# Editing a minibinder against nucleoside 2-deoxyribosyltransferase

The target is nucleoside 2-deoxyribosyltransferase from Prevotellaceae.

Target sequence: MSKERRTKKVYIAGKIGEDILSDSTRKKFAEAEAWLKAKGYKVFNPTQSGLGIMAENYAKACGTNFYEEILLLDIMQLKRCDIICLLPDWHESPGALAEFFFAKAIDKKIKQITMFENKIVDWI

Starting binder: SLEELVKSLIEEKSPGLIQELIRRYEEETGEKIDAEEFQAAVSRLYPKGSEERRIIASLAVNYFSGKGLDKEAEIFVRDL

Backbone model:
Amino acid sequence: MSKERRTKKVYIAGKIGEDILSDSTRKKFAEAEAWLKAKGYKVFNPTQSGLGIMAENYAKACGTNFYEEILLLDIMQLKRCDIICLLPDWHESPGALAEFFFAKAIDKKIKQITMFENKIVDWI
Amino acid sequence: SLEELVKSLIEEKSPGLIQELIRRYEEETGEKIDAEEFQAAVSRLYPKGSEERRIIASLAVNYFSGKGLDKEAEIFVRDL
């Protein structure tokens, strides 16, 4: 057994909504995070990272676009993860689409959560 | 045909692109995918318990659930 095995880290990608982070959005990301942690993964949850505050402060100070700044910061975190995990609604979000194609371009492992009756039942 | 769609879904290696294939199939054909016919096509191609069948079932559950069609999605939950 290899001793250099490490806990894999998973980036959660899904629809966030561009202007206001809703309670339902926070909940769906939090449920996926909990499910993945229960499977033994470390998780980067972009709705709980603190990067939004950093991007907002930078954009205000430099006169740049918040969404461009947060997307770049999130992609930097995605690069550091082992797996991108797609929530079922990911394709409805320009940001998640950008993250998916970045992950595909660098040959990162891509998995997708399966949801039935608002519960996670599997991932593929 | 639905069997051709099923084969294309399995040949695609990226799960995220697979969901788009189903959506585009319906747009291009102008027909809604009937869940029982789709499950029948999957069953003709792949045996119960196969990984291919589990993959298609997972995609179908997300697709039908995403449209609010929980009864249709339930057909595929049995193959997970």

Every structure and outcome here comes from computation, so the verdicts reflect predicted interfaces and not measured affinities.

## Variant 1: R54L

What happens when R54L puts leucine in the binder's fourth helix?

Prediction: The variant is computed to be about level with the starting design, which remains the current lead. R54 forms a salt bridge with target D122. Leucine cannot, and in a different binding pose it lies against target F100 and F101. Hydrophobic contact there may offset the lost charge pair.

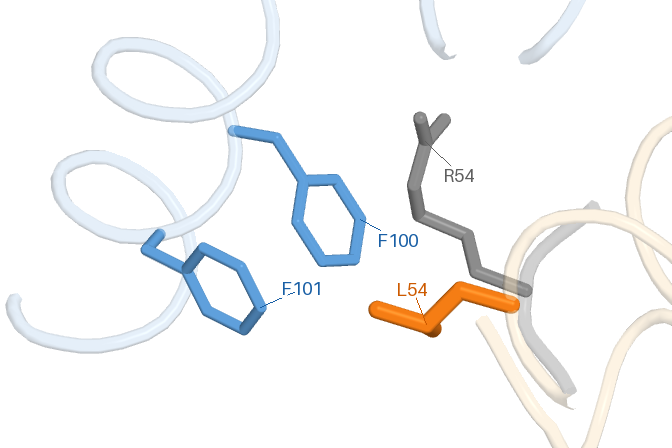
R54L near target F100 and F101, with the old binder laid onto the new pose; the old side chain is gray, the new one orange and target residues blue. In every panel, a dashed line is a polar contact in that particular model; the text counts only contacts that most of the models share.

## Variant 2: S14D

How does S14D fare in the loop after the binder's first helix?

Prediction: It outperforms the start in silico and becomes the current lead. Serine only grazes target F100 and K104, whereas aspartate rests against K104 and forms a salt bridge, a likely source of the gain. Binder P15 also picks up target L86, W90 and F100, while binder L17 leaves F100.

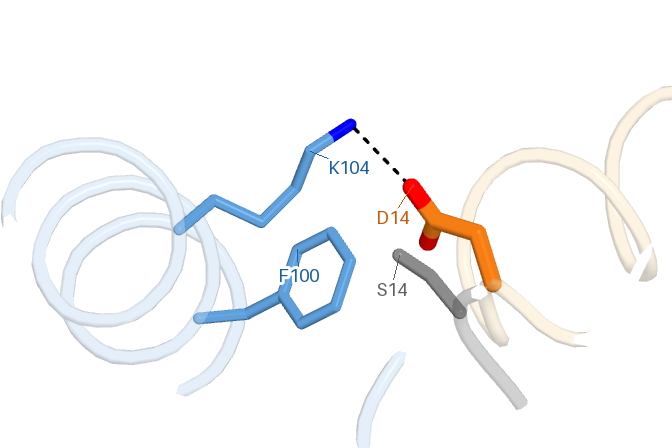
S14D beside target F100 and K104.

## Variant 3: N62E

What does N62E do in the fourth helix?

Prediction: The edit is computed to be strongly unfavorable. N62 sits against target P88 and T114 and hydrogen bonds to the backbone of the target strand at I113 and M115. Asparagine's amide can both donate and accept hydrogen bonds, while the longer, charged glutamate only accepts. That mismatch may be why the variant has no reliable pose.

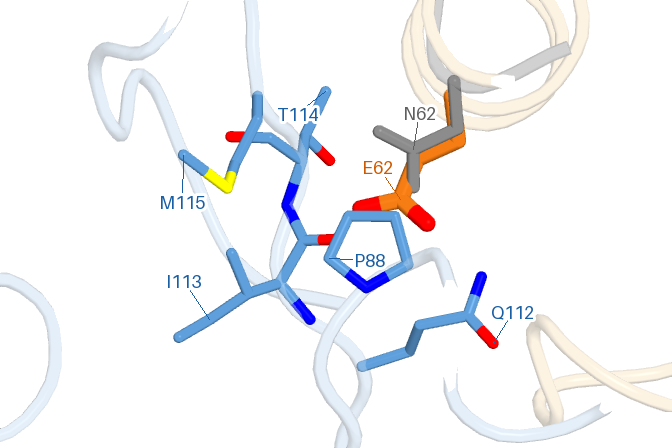
N62E laid onto the earlier pose, with target P88 and Q112 through M115.

## Variant 4: G16Q, D34S and E74R

What comes of combining G16Q in the second helix, D34S in a loop and E74R in the fifth helix?

Prediction: The combination is computed to be favorable, and all three edits enter the current lead. Binder R74 keeps the glutamate's contact with target F116 and adds a salt bridge to target E117, replacing a like charge with an opposite one. Where G16 skimmed target W90 and F100, Q16 hydrogen bonds to target H91. Position 34 has no lasting contact in either form.

Elsewhere, the backbone of binder K13 gains a hydrogen bond to target Q112, and binder D14 loses its bridge to target K104. This variant alone cannot divide the credit.

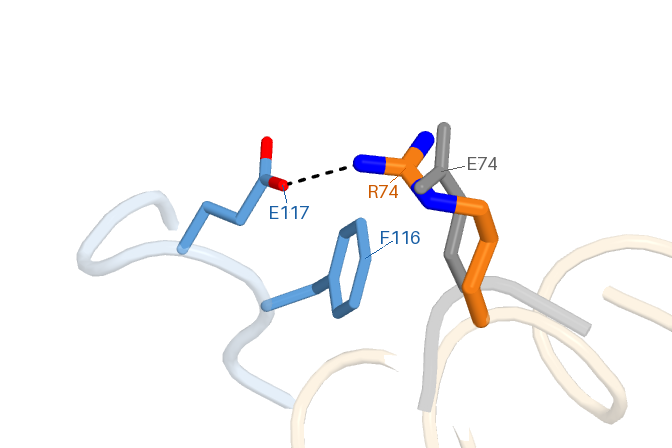
E74R with target F116 and E117.

## Variant 5: L59F and N62R

How does the fourth helix respond to L59F with N62R?

Prediction: The pair underperforms the current lead by a wide margin in silico. F59 still meets target I124, as leucine did. R62 hydrogen bonds to target T114 but gives up asparagine's bonds to the I113 and M115 backbone. Binder S58 also loses T114, and binder K13 loses target Q112. Either larger side chain could be upsetting the fit along the strand.

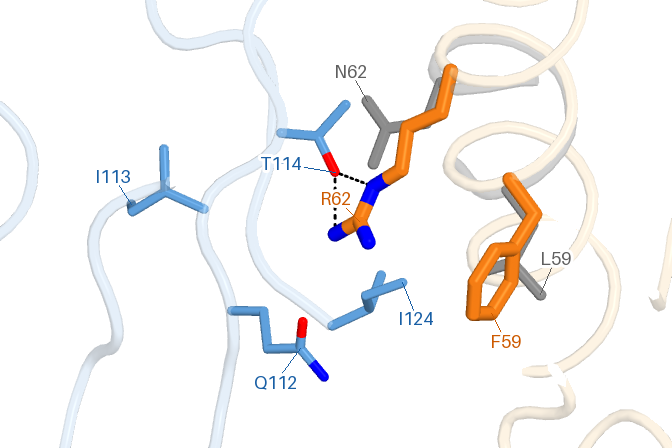
N62R and L59F with target Q112, I113, T114 and I124, the old binder laid onto the new pose.

## Variant 6: F38I and V61I

What follows from F38I in the third helix and V61I in the fourth?

Prediction: This variant outperforms the current lead in silico and takes its place. Binder I61 touches target T114 and F116 just as valine did, and its extra carbon may fill that space more fully. Position 38 stays off the interface. Binder P15 gains contact with target W90 and H91, and binder L80 with target V121. Neither edit is tested alone, so they share the credit.

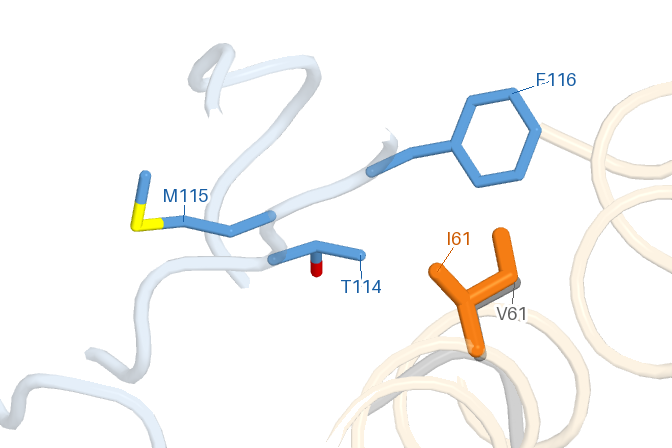
V61I beside target T114, M115 and F116.

## Variant 7: K32R, L59S and R74E

Where does the loop edit K32R, together with L59S and R74E, leave the design?

Prediction: The set is computed to be unfavorable. Position 32 makes no persistent contact either way. Binder S59 loses leucine's hold on target I124, and binder E74 keeps target F116 but loses the bridge to E117. Either loss could contribute.

Binder K13 also lets go of target Q112 and I124, and binder P15 leaves target H91, suggesting that this loop is sensitive to distant edits.

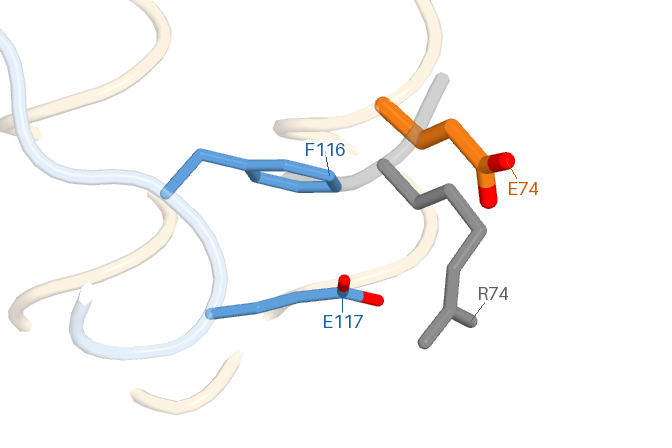
R74E next to target F116 and E117.

## Variant 8: I10E and R74E

What if R74E is paired with I10E in the first helix?

Prediction: The variant underperforms in silico. Neither isoleucine nor glutamate at position 10 engages the target consistently. The clearer change is at binder position 74, where an acid replaces the salt-bridge partner of target E117. The same K13 and P15 contacts disappear from the binder's loop.

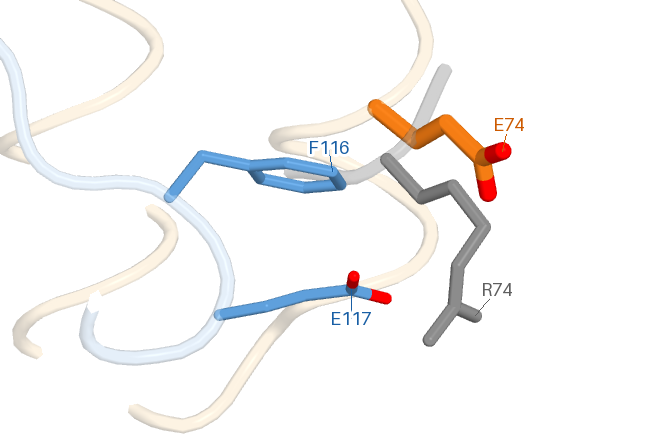
R74E with target F116 and E117.

## Variant 9: R74E

What does R74E do by itself?

Prediction: It is computed to be markedly unfavorable. Contact with target F116 survives, but the bridge to target E117 goes, and the binder's loop shifts again. This isolated reversal suggests that arginine contributed to variant 4's gain. The contacts do not explain why the penalty is milder in variants 7 and 8.

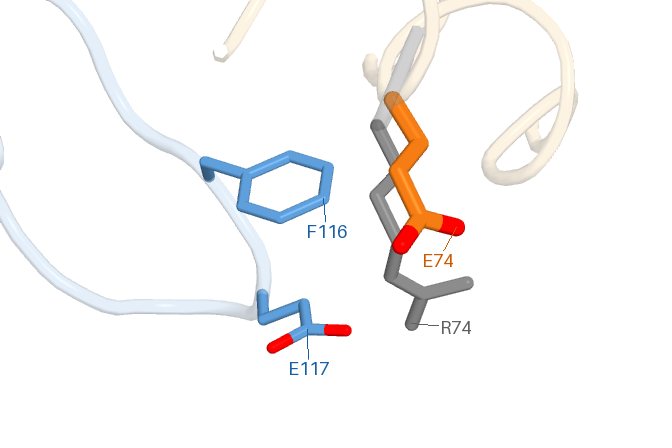
R74E alongside target F116 and E117.

## Variant 10: E12D, P15A and R74H

How do E12D in the first helix, P15A in the following loop and R74H fare together?

Prediction: They underperform the current lead heavily in silico. Binder E12 forms a salt bridge with target K104, which the shorter aspartate fails to keep. Alanine loses the contacts that proline's ring makes with target W90 and H91. Histidine, shorter than arginine and usually neutral, retains target F116 without bridging to E117. Any of these losses could matter.

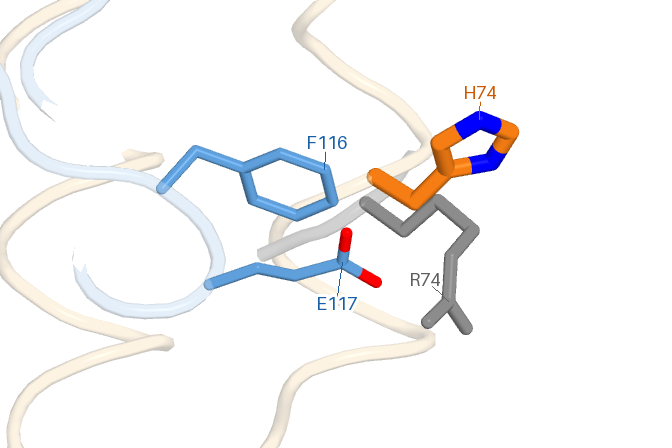
R74H near target F116 and E117.

## Variant 11: E12N, L59S and R74E

What is the effect of making E12N, L59S and R74E at once?

Prediction: The result is roughly a tie in silico, and the current lead stays. The binder loses its salt bridges to target K104 and E117, along with L59's contact with target I124. In exchange, the backbone of binder N12 hydrogen bonds to K104, binder S58 and S59 bond to target Q112, and binder P15 reaches target L97 and F101. This rearrangement may compensate for the losses.

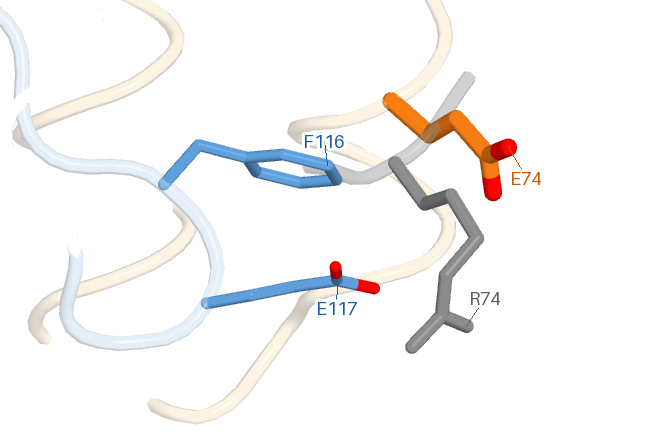
R74E with target F116 and E117.

## Variant 12: Q16E, R54K and S58A

How does the binder take Q16E, R54K and S58A?

Prediction: The trio is computed to be highly unfavorable. In the current lead, binder R54 bridges to target D122 and hydrogen bonds to the W123 backbone, while binder S58 bonds to target T114 and nestles against I124. The variant docks differently, with K54 on target F101 and A58 on target F102. Losing the guanidinium and hydroxyl groups may release the helix from the strands. Position 16 holds no stable contact before or after.

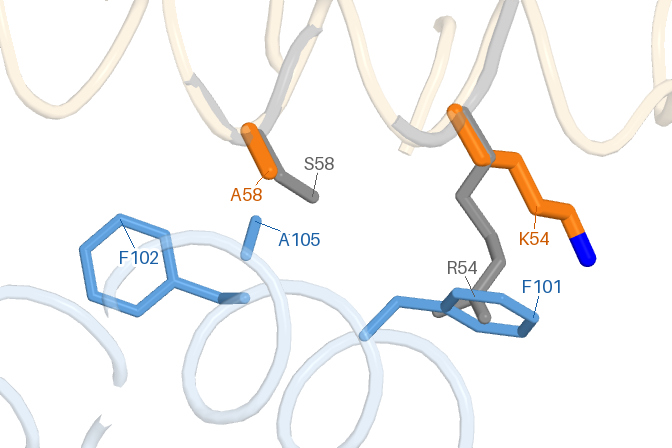
S58A and R54K with target F101, F102 and A105, the old binder laid onto the new pose.

## Variant 13: L59S

How does L59S fare alone?

Prediction: The single edit underperforms in silico. Leucine gives target I124 a hydrophobic partner, a role for which the small, polar serine seems poorly suited. Binder S59 finds no regular contact, and its bond to target Q112 from variant 11 does not appear. Binder K13 also loses Q112 and I124.

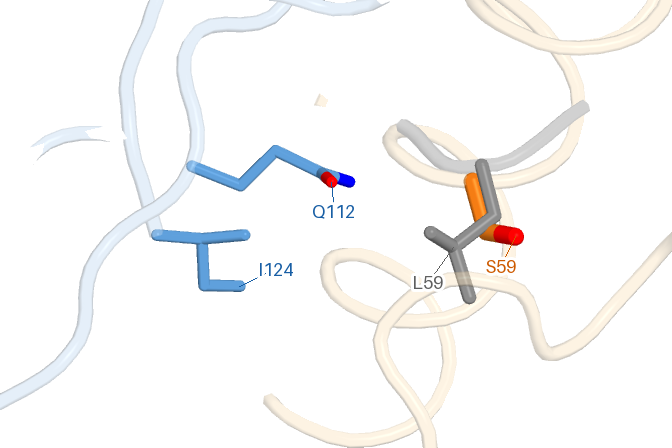
L59S near target Q112 and I124.

## Variant 14: E12N and L59S

What happens when E12N accompanies L59S?

Prediction: Together they are computed to be unfavorable. Binder position 12 loses its bridge to target K104, and position 59 loses target I124. Neither makes the substitute hydrogen bonds seen in variant 11, so that arrangement appears to depend on R74E as well.

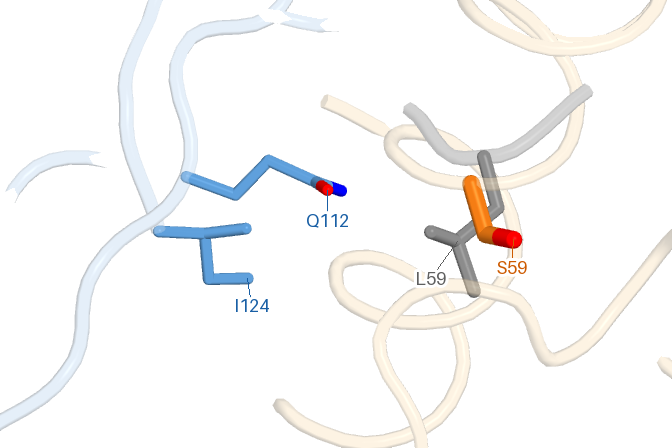
L59S with target Q112 and I124.

## Variant 15: K13R and S65L

What do K13R in the loop and S65L in the fourth helix bring?

Prediction: In silico, the variant underperforms badly. Binder K13 lies against target I124 and hydrogen bonds to its backbone, while its own backbone bonds to target Q112. Arginine keeps the charge but none of these contacts.

Binder S65 only brushes target M115 and F116. Leucine makes fuller contact with F116, but binder A73 loses that ring, perhaps through crowding. Binder R54 also drops its bond to target W123. The two edits' effects cannot be separated.

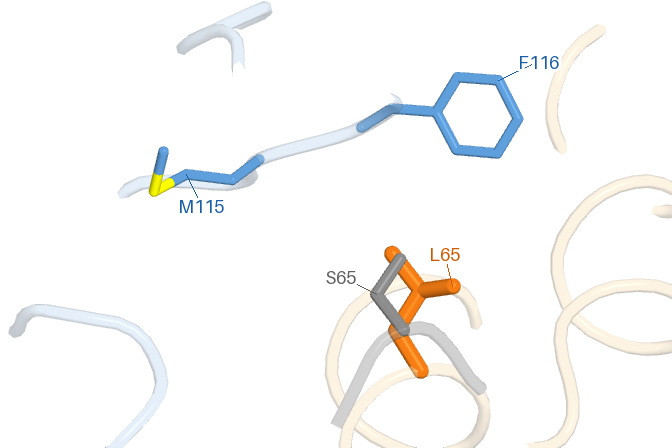
S65L beside target M115 and F116.

## Variant 16: S58F, R74W and L80T

What results from S58F and R74W, with L80T at the binder's C terminus?

Prediction: The edits are computed to be severely unfavorable. No dependable pose emerges, so only the old contacts offer clues. Phenylalanine may be too bulky for serine's place against target T114 and I124. Tryptophan cannot form a salt bridge with target E117, and threonine offers target V121 less hydrophobic surface than leucine.

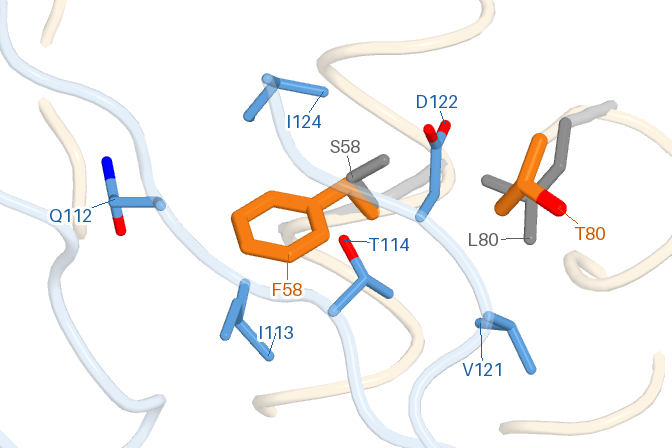
S58F and L80T laid onto the earlier pose, with target Q112, I113, T114, V121, D122 and I124.

## Variant 17: E12N

What does E12N do alone?

Prediction: It underperforms sharply in silico. The shorter, neutral asparagine loses the bridge to target K104, and the neighboring binder K13 loses target Q112 and I124. Glutamate may help hold this loop in place, although the contacts leave it unclear why adding L59S softens the penalty in variant 14.

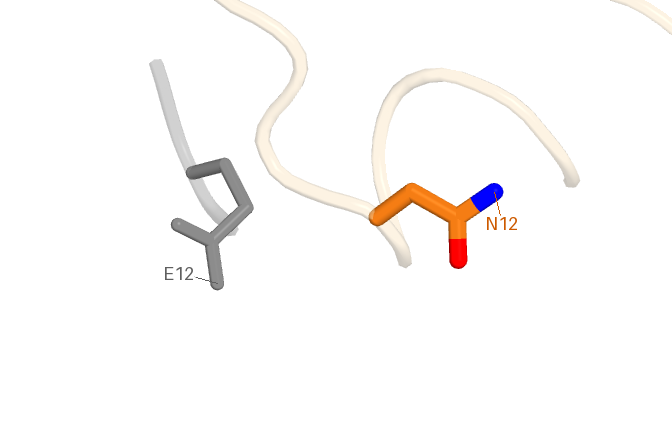
E12N with the old binder laid onto the new pose and no target residue close enough to draw.

## Variant 18: L59F

How does L59F fare as a single edit?

Prediction: The computed effect is strongly unfavorable. Binder F59 still touches target I124, but binder K13 loses I124 and Q112, and binder P15 loses target H91. The rigid ring may fit this shared space less well than leucine, though the same losses accompany many other edits. N62R is therefore not needed for a large drop like variant 5's.

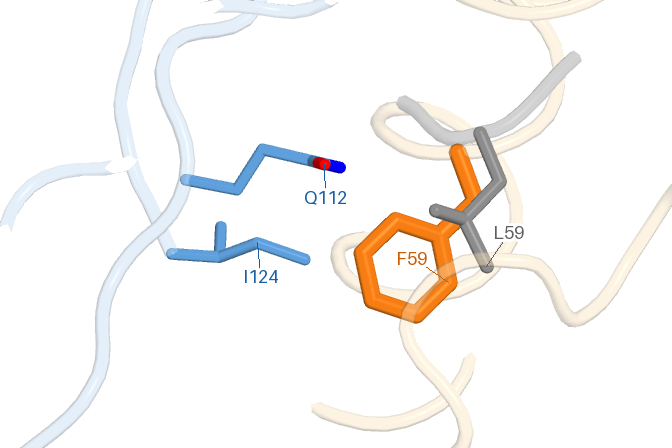
L59F near target Q112 and I124.

## Variant 19: R54F, I61H and N62T

What happens with R54F, I61H and N62T, all in the fourth helix?

Prediction: The variant underperforms by a large margin in silico. It yields no trustworthy pose. Phenylalanine cannot replace arginine's polar bonds to target D122 and W123, histidine brings polarity against target F116, and threonine may be too short to reach the target backbone at I113 and M115. No single edit can be assigned the drop.

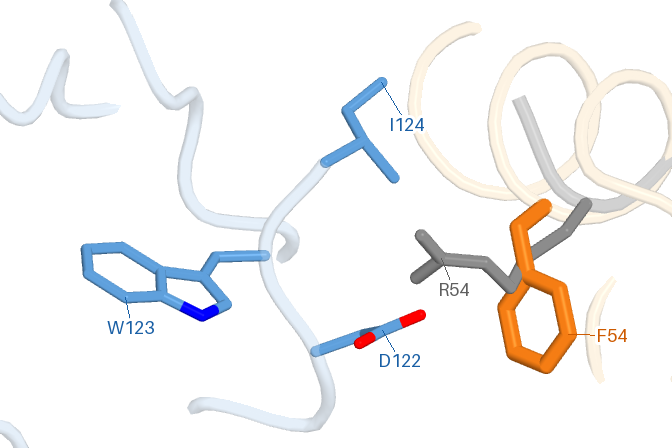
R54F laid onto the earlier pose, with target D122, W123 and I124.

## The resulting design

The best design overall is variant 6, carrying S14D, G16Q, D34S, F38I, V61I and E74R. It far outperforms the start in silico, and its interface is predicted with confidence.

Final binder: SLEELVKSLIEEKDPQLIQELIRRYEEETGEKISAEEIQAAVSRLYPKGSEERRIIASLAINYFSGKGLDKEARIFVRDL

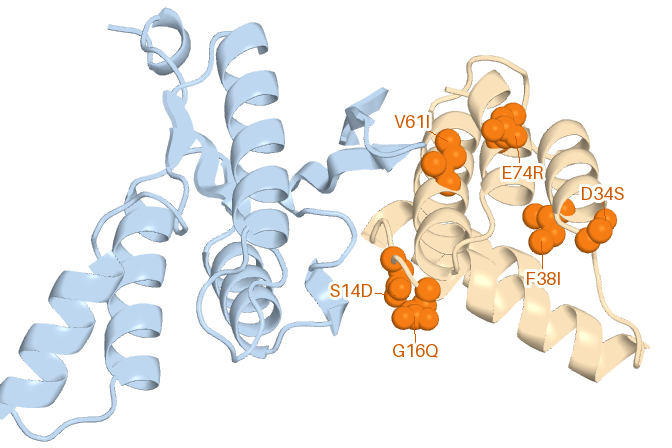
The final complex, with the target pale blue, the binder pale orange and side chains that differ from the start as orange spheres.

## What this target wants from a binder

The predictions favor a helix laid along the target strands that carry Q112 to F116 and V121 to I124. On that helix, binder N62 supplies an amide for the target backbone, S58 a small hydroxyl for T114, and R54 a positive partner for D122. Aliphatic side chains cover the hydrophobic surface: binder I55 and L59 on target I124, binder I61, A73 and V77 on target F116, and binder L80 on target V121.

The predictions also favor complementary charges, with binder R74 facing target E117 and binder E12 facing target K104. In the loop, binder K13 engages target Q112 and I124, and binder P15 meets target W90 and H91. S14D is favorable when introduced, although its salt bridge does not persist.

As single edits, the predictions argue against glutamate at 62 or 74, asparagine at 12, and serine or phenylalanine at 59. Bulk at 58 and arginine at 13 are suspect, but appear only in combinations. Those need judging as a whole, since E12N, L59S and R74E are each computed to be unfavorable alone and about neutral together.